A nanobody against an Actinomycetota DNA-binding protein

Our target is a DNA-binding protein from Actinomycetota, possibly just one domain of it, and the site we are looking at is mostly helical.

Here is the target: MSDKKTIRTCVGCNKKEEKNKLIRIIQQNGELLIDHKNLLGSRGANLHKSLDCLNWAIKTKAFHKALKFSGALNTSQVLNEFSSEVP

And here is the starting nanobody: QVQLQESGGGLVQAGGSLRLSCAVSGSISSIDILDWYRQAPGKQRELVASLFSSGRTKYADSVKGRFTITRDNAKNTVYLQMNSLKPEDTAVYYCHAFGVLRSGDGTVYDYWGQGTQVTVSS

The two are predicted to dock like this:
């Protein structure tokens, strides 16, 4: 259960953080999703749960770079989770 | 639609100061990030400063400590205070607004001003 102190970089602000202080974002079929359970096997991007970091990552194409994805990425589900509590 | 109008550029001696203004009009509630970019002749446009809706800011390393981005919400105007100017700061400066559409698929949009020339002579 416990992770070792693993350091990751937020793709939004580029600050290094302990992995457990960041959320993991993956893509499936061109849709960005939060990997709540850290269920592995997919390439992931680490991000602070902050609209600033999310919007910056979207603006700079940081998810395309981190996920090595070249298609359109639908950000709406992640935006909704960041903007308010999940309905 | 968002429209951006820059002003305040000009010729200034090295070590001098200028304040750029960007008047923002239109559908302002949809803006998530306001930026200043600059482009010198023959170079790619580069980010100078950003202002997030949270009030947080970011700066290019080359301008940290010399430039300050601020916003006057009552006037819907974004400013770039540029101090200790260097000849390397010579460029056309562009105001930029970035947003992500909340409804739908998260389509991004961005709006650019026409630019204002800043020339720093040695």
């Amino acid at each position: 259960m416990s992770d070792k102190k693993t350091i990751r970089t937020c793709v939004g602000c580029n600050k290094k953080e302990e992995k457990n202080k960041l959320i993991r974002i993956i893509q499936q079929n061109g849709e960005l999703l939060i990997d709540h359970k850290n269920l592995l096997g997919s390439r992931g991007a680490n991000l602070h749960k902050s609209l600033d970091c999310l919007n910056w990552a979207i603006k700079t194409k940081a998810f395309h770079k981190a996920l090595k994805f070249s298609g359109a990425l639908n950000t709406s589900q992640v935006l909704n989770e960041f903007s308010s509590e999940v309905p | 639609q968002v429209q951006l109008q820059e002003s305040g550029g000009g010729l200034v001696q090295a070590g001098g100061s200028l304040r750029l203004s960007c008047a923002v009009s239109g559908s302002i509630s949809s803006i998530d990030i306001l930026d200043w970019y600059r482009q010198a002749p023959g170079k790619q446009r580069e980010l100078v400063a950003s202002l997030f809706s949270s009030g947080r800011t970011k700066y290019a390393d080359s301008v940290k400590g010399r430039f300050t981005i601020t916003r006057d919400n009552a006037k819907n105007t974004v400013y770039l205070q540029m101090n200790s100017l260097k000849p390397e700061d010579t460029a056309v400066y562009y105001c930029h607004a970035f947003g992500v559409l909340r409804s739908g698929d998260g389509t991004v949009y961005d709006y650019w001003g026409q630019g204002t020339q800043v020339t720093v002579s040695s």

On the target, helices supply Asp52, Asn55, Trp56, Ile58 and Lys59, along with Thr75, Ser76, Leu79 and Asn80. Loops add Cys13, Leu73 and Asn74. Numbering runs sequentially along each chain, with no antibody scheme.

Every structure and outcome here is computed, and none has been confirmed by experiment. Each candidate makes several swaps in the reference, our best design so far, and those swaps are kept only if the prediction improves.

Candidate 1. According to the prediction, the K58I, F98I, D105T variant binds far worse than the reference, our starting nanobody. In the reference, the binder's Lys58 lies against the target's Trp56, its Phe98 covers the target's Ile58 and Lys59, and its Asp105 grazes target residues Asn74 to Ser76. The candidate has no reliable placement, so we cannot see new contacts. Losing the broad aromatic face at 98 is one possible cause.

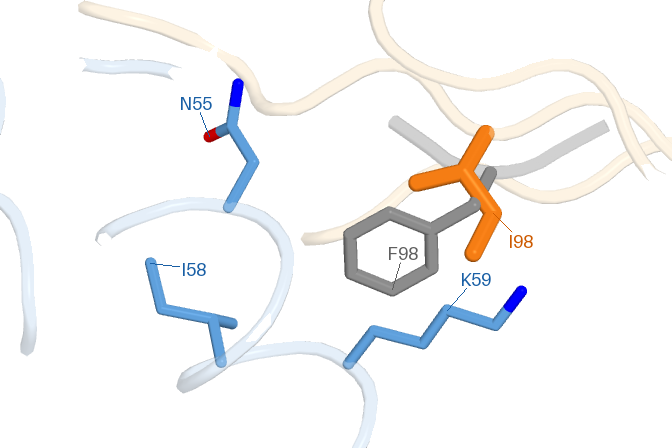
F98I near the target's Asn55, Ile58 and Lys59, with the old side chain gray, the new one orange and target residues blue. Throughout, dashed lines are the polar contacts of just the one model drawn; the discussion ignores those that don't recur across predictions.

Candidate 2. If S54K, F98Y and G106L are made, binding is likely to be much poorer. The binder's Ser54 normally hydrogen-bonds to the target's Asp52, and its Gly106 skims the target's Thr75, Ser76 and Leu79. All three swaps add bulk, including a hydroxyl on the ring at 98. Crowding is plausible, but the modelled complex is too uncertain to show it.

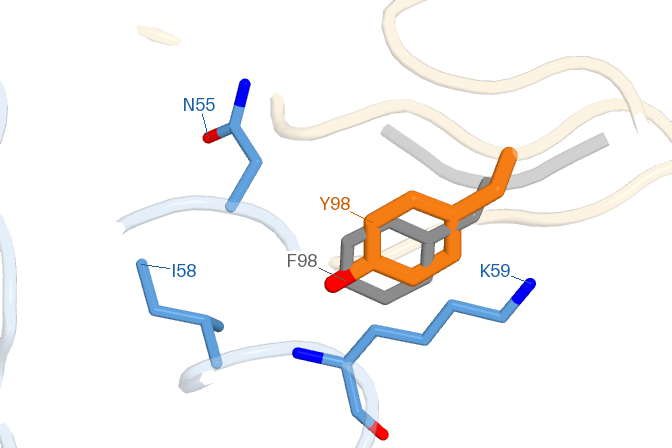
F98Y with the target's Asn55, Ile58 and Lys59.

Candidate 3. With D32Q, D35N and S54R, the predicted hold on the target is far looser than the reference's. The binder's Asp32 had rested on the target's Asn55, and its Asp35 had formed a salt bridge with the target's Lys59. Asparagine keeps roughly that shape but lacks the charge. Arginine at 54 could in principle pair with the target's Asp52, yet no dependable arrangement emerges.

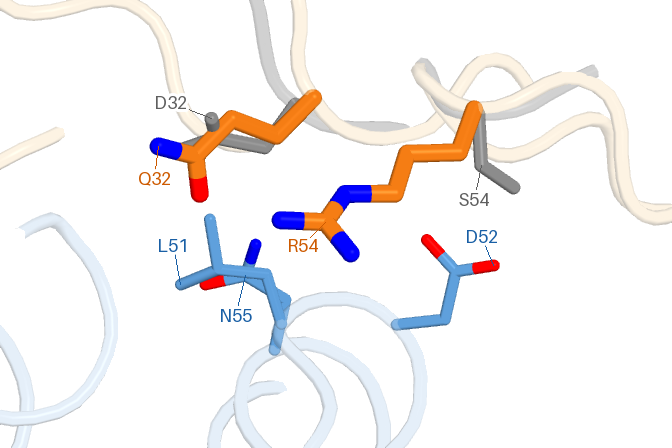
D32Q and S54R, overlaid on the reference pose, with the target's Leu51, Asp52 and Asn55.

Candidate 4. Next come D32H, S54K and R102N, giving a binder expected to be much weaker. This time we can inspect the contacts. The binder's His32 still meets the target's Asn55. Its Asn102 only brushes the target's Asn80, where arginine had lightly reached Asn55, Leu79 and Ser83 too. At binder position 54, lysine gives up the hydrogen bond and hardly reaches the target's Asp52. I infer that placement matters more there than opposite charge.

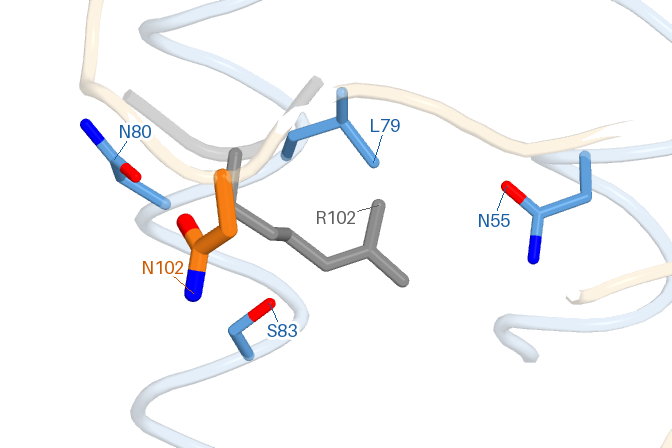
R102N with the target's Asn55, Leu79, Asn80 and Ser83.

Candidate 5. For V100I, D105G and D110N, the predicted consequence is a gain in binding. The binder's Val100 sat against the target's Ile58 and Leu79, and the slightly larger isoleucine keeps both while reaching Asn55. The binder's Gly105 replaces glancing contacts with a backbone-to-backbone hydrogen bond to the target's Thr75, perhaps because glycine lets the CDR3 loop approach more closely. Position 110 makes no lasting contact either way. We cannot divide the credit, and all three swaps enter the new reference.

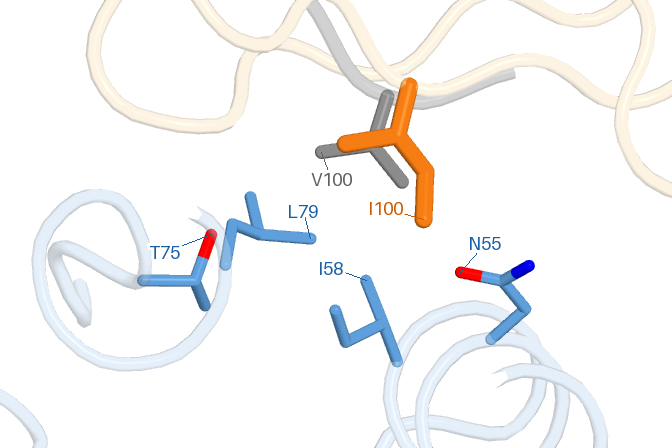
V100I with the target's Asn55, Ile58, Thr75 and Leu79.

Candidate 6. The model has the D32G, I33P, F98G variant binding far worse than this reference. The binder's Asp32 now only skims the target's Asn55, but its Ile33 spans the target's Asn55, Trp56 and Lys59. Proline constrains the backbone there, while glycine at 98 strips away the ring. Lost hydrophobic packing is a reasonable guess, though no trustworthy complex is available to check.

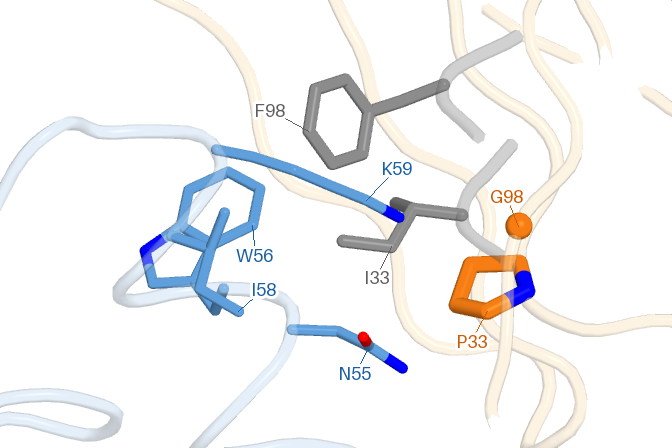
I33P and F98G with the target's Asn55, Trp56, Ile58 and Lys59.

Candidate 7. Make D32F, K58R and R102K, and binding is likely to be poorer. The binder's Phe32 settles against the target's Asn55, and its Arg58 keeps the contact with the target's Trp56. In this reference, the binder's Arg102 hydrogen-bonds to the target's Ser83, whereas lysine merely grazes Ser76 and Asn80. The binder's Ile100 also loses touch with the target's Asn55, so the cost may extend beyond the swapped positions.

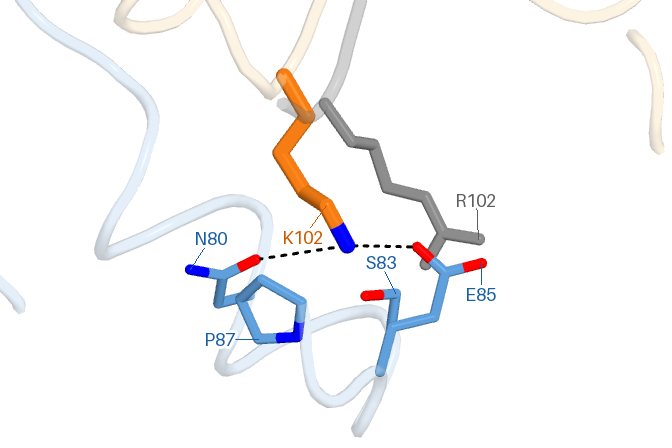
R102K with the target's Asn80, Ser83, Glu85 and Pro87.

Candidate 8. Given D32T, D35E and S54K, the computed hold is far looser. Glutamate keeps the charge that binder position 35 offers the target's Lys59, but on a longer arm. Lysine again displaces the serine that bonds to the target's Asp52, and threonine alters a marginal contact with the target's Asn55. The placement is unresolved, so we cannot tell whether the salt bridge survives.

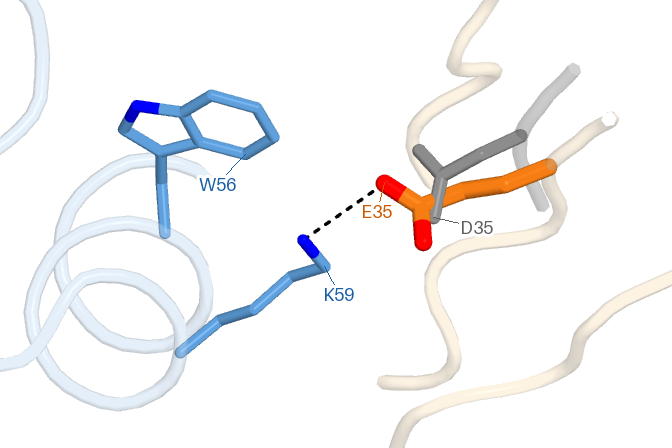
D35E with the target's Trp56 and Lys59.

Candidate 9. Now we evaluate F52I, I100F and R102E, and the result is predicted to be a much weaker binder. The binder's Phe52 had lain against the target's Asp52 and Trp56, and isoleucine offers no flat ring for that job. Meanwhile, phenylalanine at 100 may be too large for the spot between the target's Asn55, Ile58 and Leu79, and glutamate reverses the charge at 102. No credible binding arrangement is found.

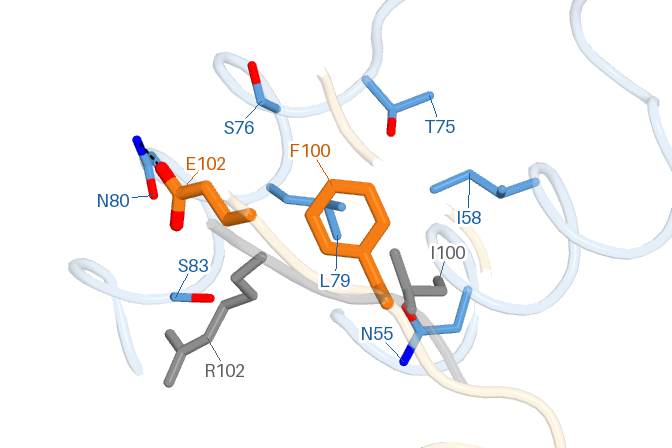
I100F and R102E with the target's Asn55, Ile58, Thr75, Ser76, Leu79, Asn80 and Ser83.

Candidate 10. D35E, K58I and G106M bring a large predicted loss in binding. Yet the binder's Glu35 keeps the salt bridge and leans on the target's Lys59, and its Ile58 still meets the target's Trp56. Its Met106 lies along the target's Ala72, Leu73 and Asn74, where glycine had skimmed Thr75, Ser76 and Leu79. The binder's Gly105 even gains a backbone hydrogen bond to the target's Thr75. These contacts do not explain the loss.

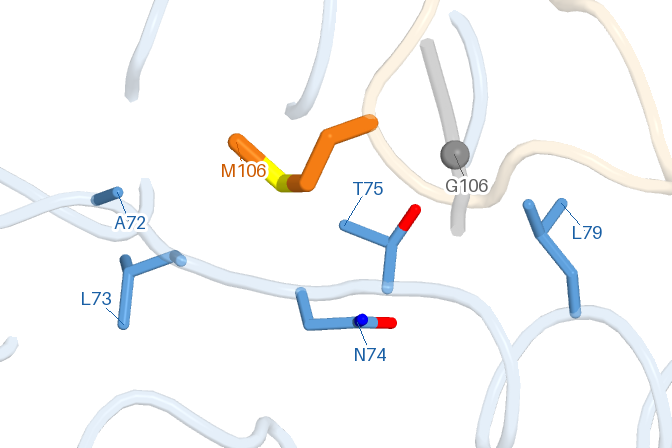
G106M with the target's Ala72, Leu73, Asn74, Thr75 and Leu79.

Candidate 11. By the prediction, the D32H, F52A, F98N variant binds far worse. Histidine changes only a slight contact with the target's Asn55, but the other swaps remove the rings that cover the target's Trp56 and Ile58. A small alanine and a polar asparagine would probably leave those hydrophobic surfaces exposed, although the model cannot place this candidate with any certainty.

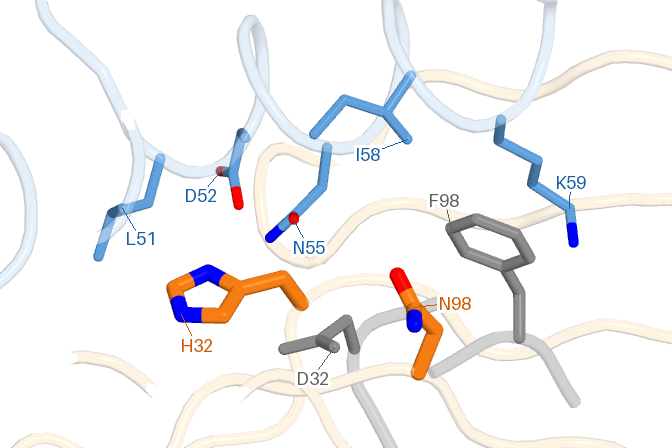
F98N and D32H with the target's Leu51, Asp52, Asn55, Ile58 and Lys59.

Candidate 12. If we make D35E, S54G and F98D, binding is likely to be much poorer. Glycine drops the hydroxyl facing the target's Asp52, and glutamate lengthens the partner of the target's Lys59. Aspartate at 98 might attract that lysine, but it also puts a charge beside the target's nonpolar Ile58. With the complex undetermined, these remain chemical arguments.

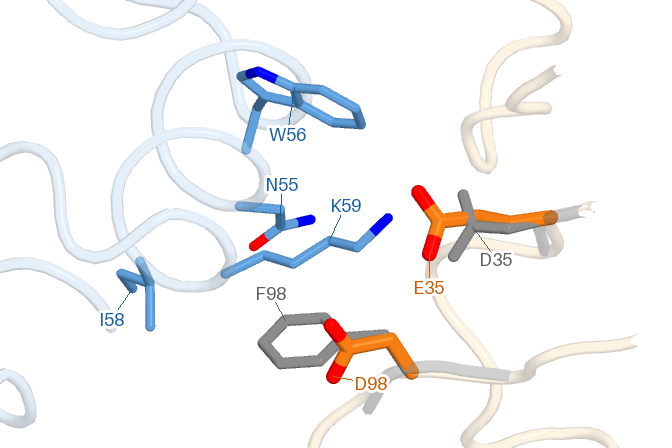
F98D and D35E, overlaid on the reference pose, with the target's Asn55, Trp56, Ile58 and Lys59.

Candidate 13. Against the reference, the D35N, F52Y, R56K variant has a far looser predicted hold, and no reliable placement. Two swaps look mild: tyrosine keeps the ring beside the target's Trp56, and lysine keeps the charge of the binder's Arg56, which just brushes the target's Asp52. Asparagine, however, cannot form the salt bridge to the target's Lys59. That makes it a suspect, though it is never tested alone.

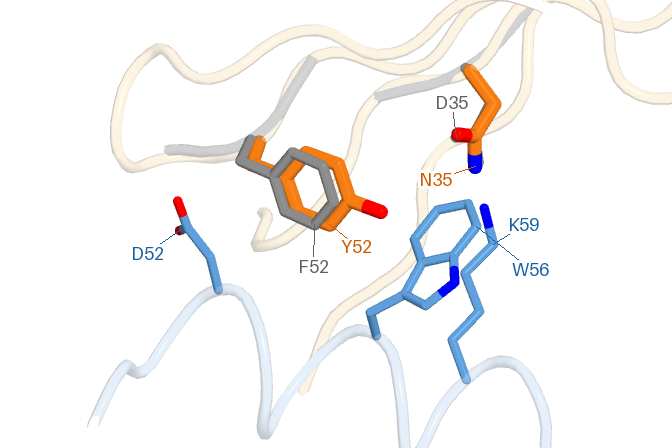
F52Y and D35N, overlaid on the reference pose, with the target's Asp52, Trp56 and Lys59.

Candidate 14. Here we have R56S, G99T and R102V, and the binder is expected to be tighter. The binder's Ser56 hydrogen-bonds to the target's Asp52, which the long arginine scarcely reached. Its Val102 trades arginine's bond to the target's Ser83 for a backbone hydrogen bond to Ser76 and nonpolar contact with Leu79. Position 99 has no steady target contact before or after. Shorter side chains seem to fit well here, and the three swaps go forward together as the reference.

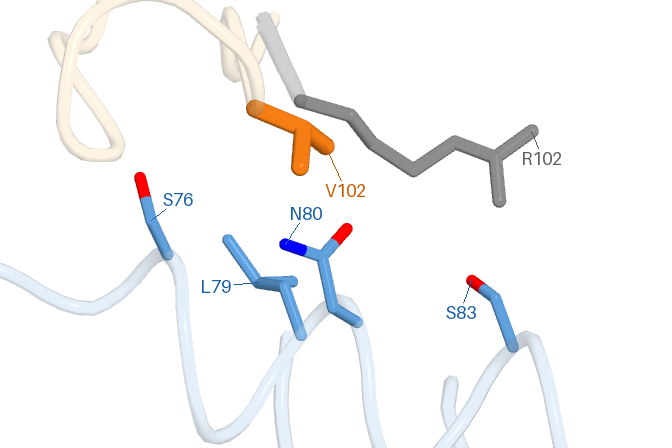
R102V with the target's Ser76, Leu79, Asn80 and Ser83.

Candidate 15. With F52R, S54H and V102H, the computed consequence is a large loss in binding. The binder's Arg52 still lies against the target's Asp52 and Trp56. Its His54 keeps hydrogen bonding to the target's Asp52, now involving backbone too, and reaches Leu51. Its His102 stays on the target's Leu79 but loses the backbone bond to Ser76. That loss, or the missing aromatic ring at binder position 52, may outweigh the added contacts.

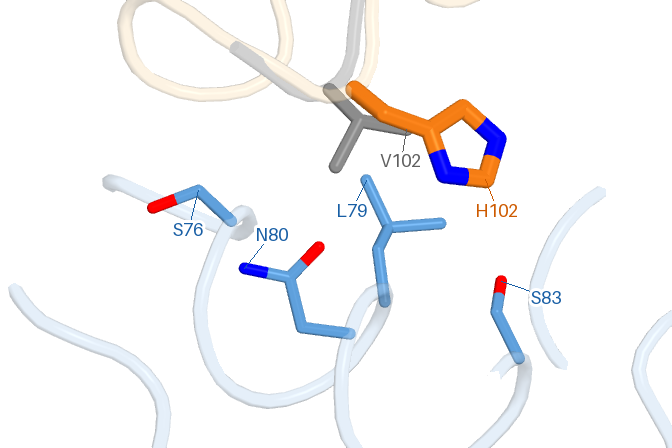
V102H with the target's Ser76, Leu79, Asn80 and Ser83.

Candidate 16. The prediction has the D35G, F98Y, G105A variant binding far worse. Glycine removes the acid paired with the target's Lys59, and tyrosine adds a hydroxyl near the target's Ile58. The binder's Gly105 had bonded through its backbone to the target's Thr75 and Ser76, an approach that even a methyl group might disturb. The new contacts are too uncertain to read.

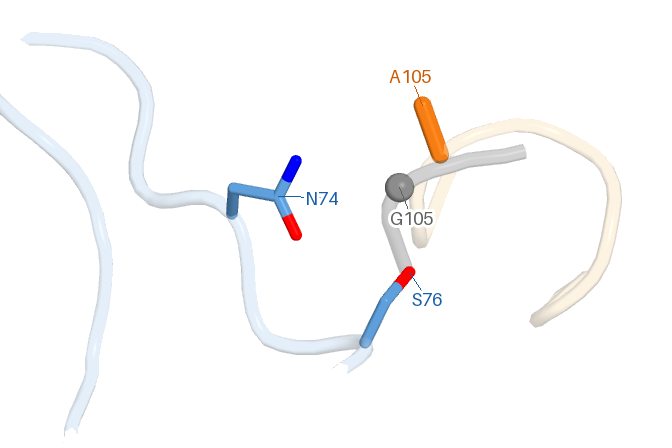
G105A, overlaid on the reference pose, with the target's Asn74 and Ser76.

The best design overall is candidate 14, carrying R56S, G99T, V100I, R102V, D105G and D110N. It is predicted to bind better than the start, and its interface is modelled with confidence.

Its sequence is: QVQLQESGGGLVQAGGSLRLSCAVSGSISSIDILDWYRQAPGKQRELVASLFSSGSTKYADSVKGRFTITRDNAKNTVYLQMNSLKPEDTAVYYCHAFTILVSGGGTVYNYWGQGTQVTVSS

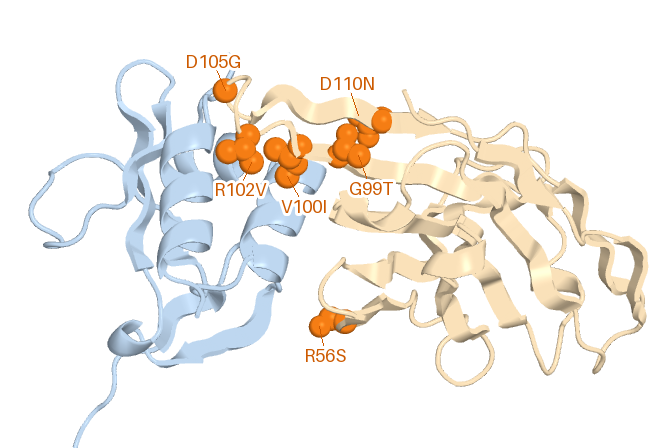
The final complex, with the target pale blue, the binder pale orange and side chains that differ from the start as orange spheres.

So what does this target want? Remember that no swap is tested alone. Around the target's Trp56, Ile58 and Lys59, the predictions favor hydrophobic cover from the binder's Ile33, Leu47, Phe52 and Phe98, with its Ser50 and Lys58 also lying against the tryptophan. They favor a short acid, the binder's Asp35, for the target's Lys59, supported by a hydrogen bond from the binder's Tyr37. For the target's Asp52, they favor small hydroxyls at binder positions 54 and 56.

In CDR3, they favor compact branched side chains: Ile100 against the target's Asn55 and Ile58, and Val102 against its Leu79. The binder's Gly105 and Gly106 contribute backbone hydrogen bonds at the target's Thr75 and Ser76.

The predictions argue against replacing the binder's Phe52 or Phe98, even with tyrosine, against neutralizing or lengthening its Asp35, and against long basic side chains at 54 or added bulk at 105 and 106.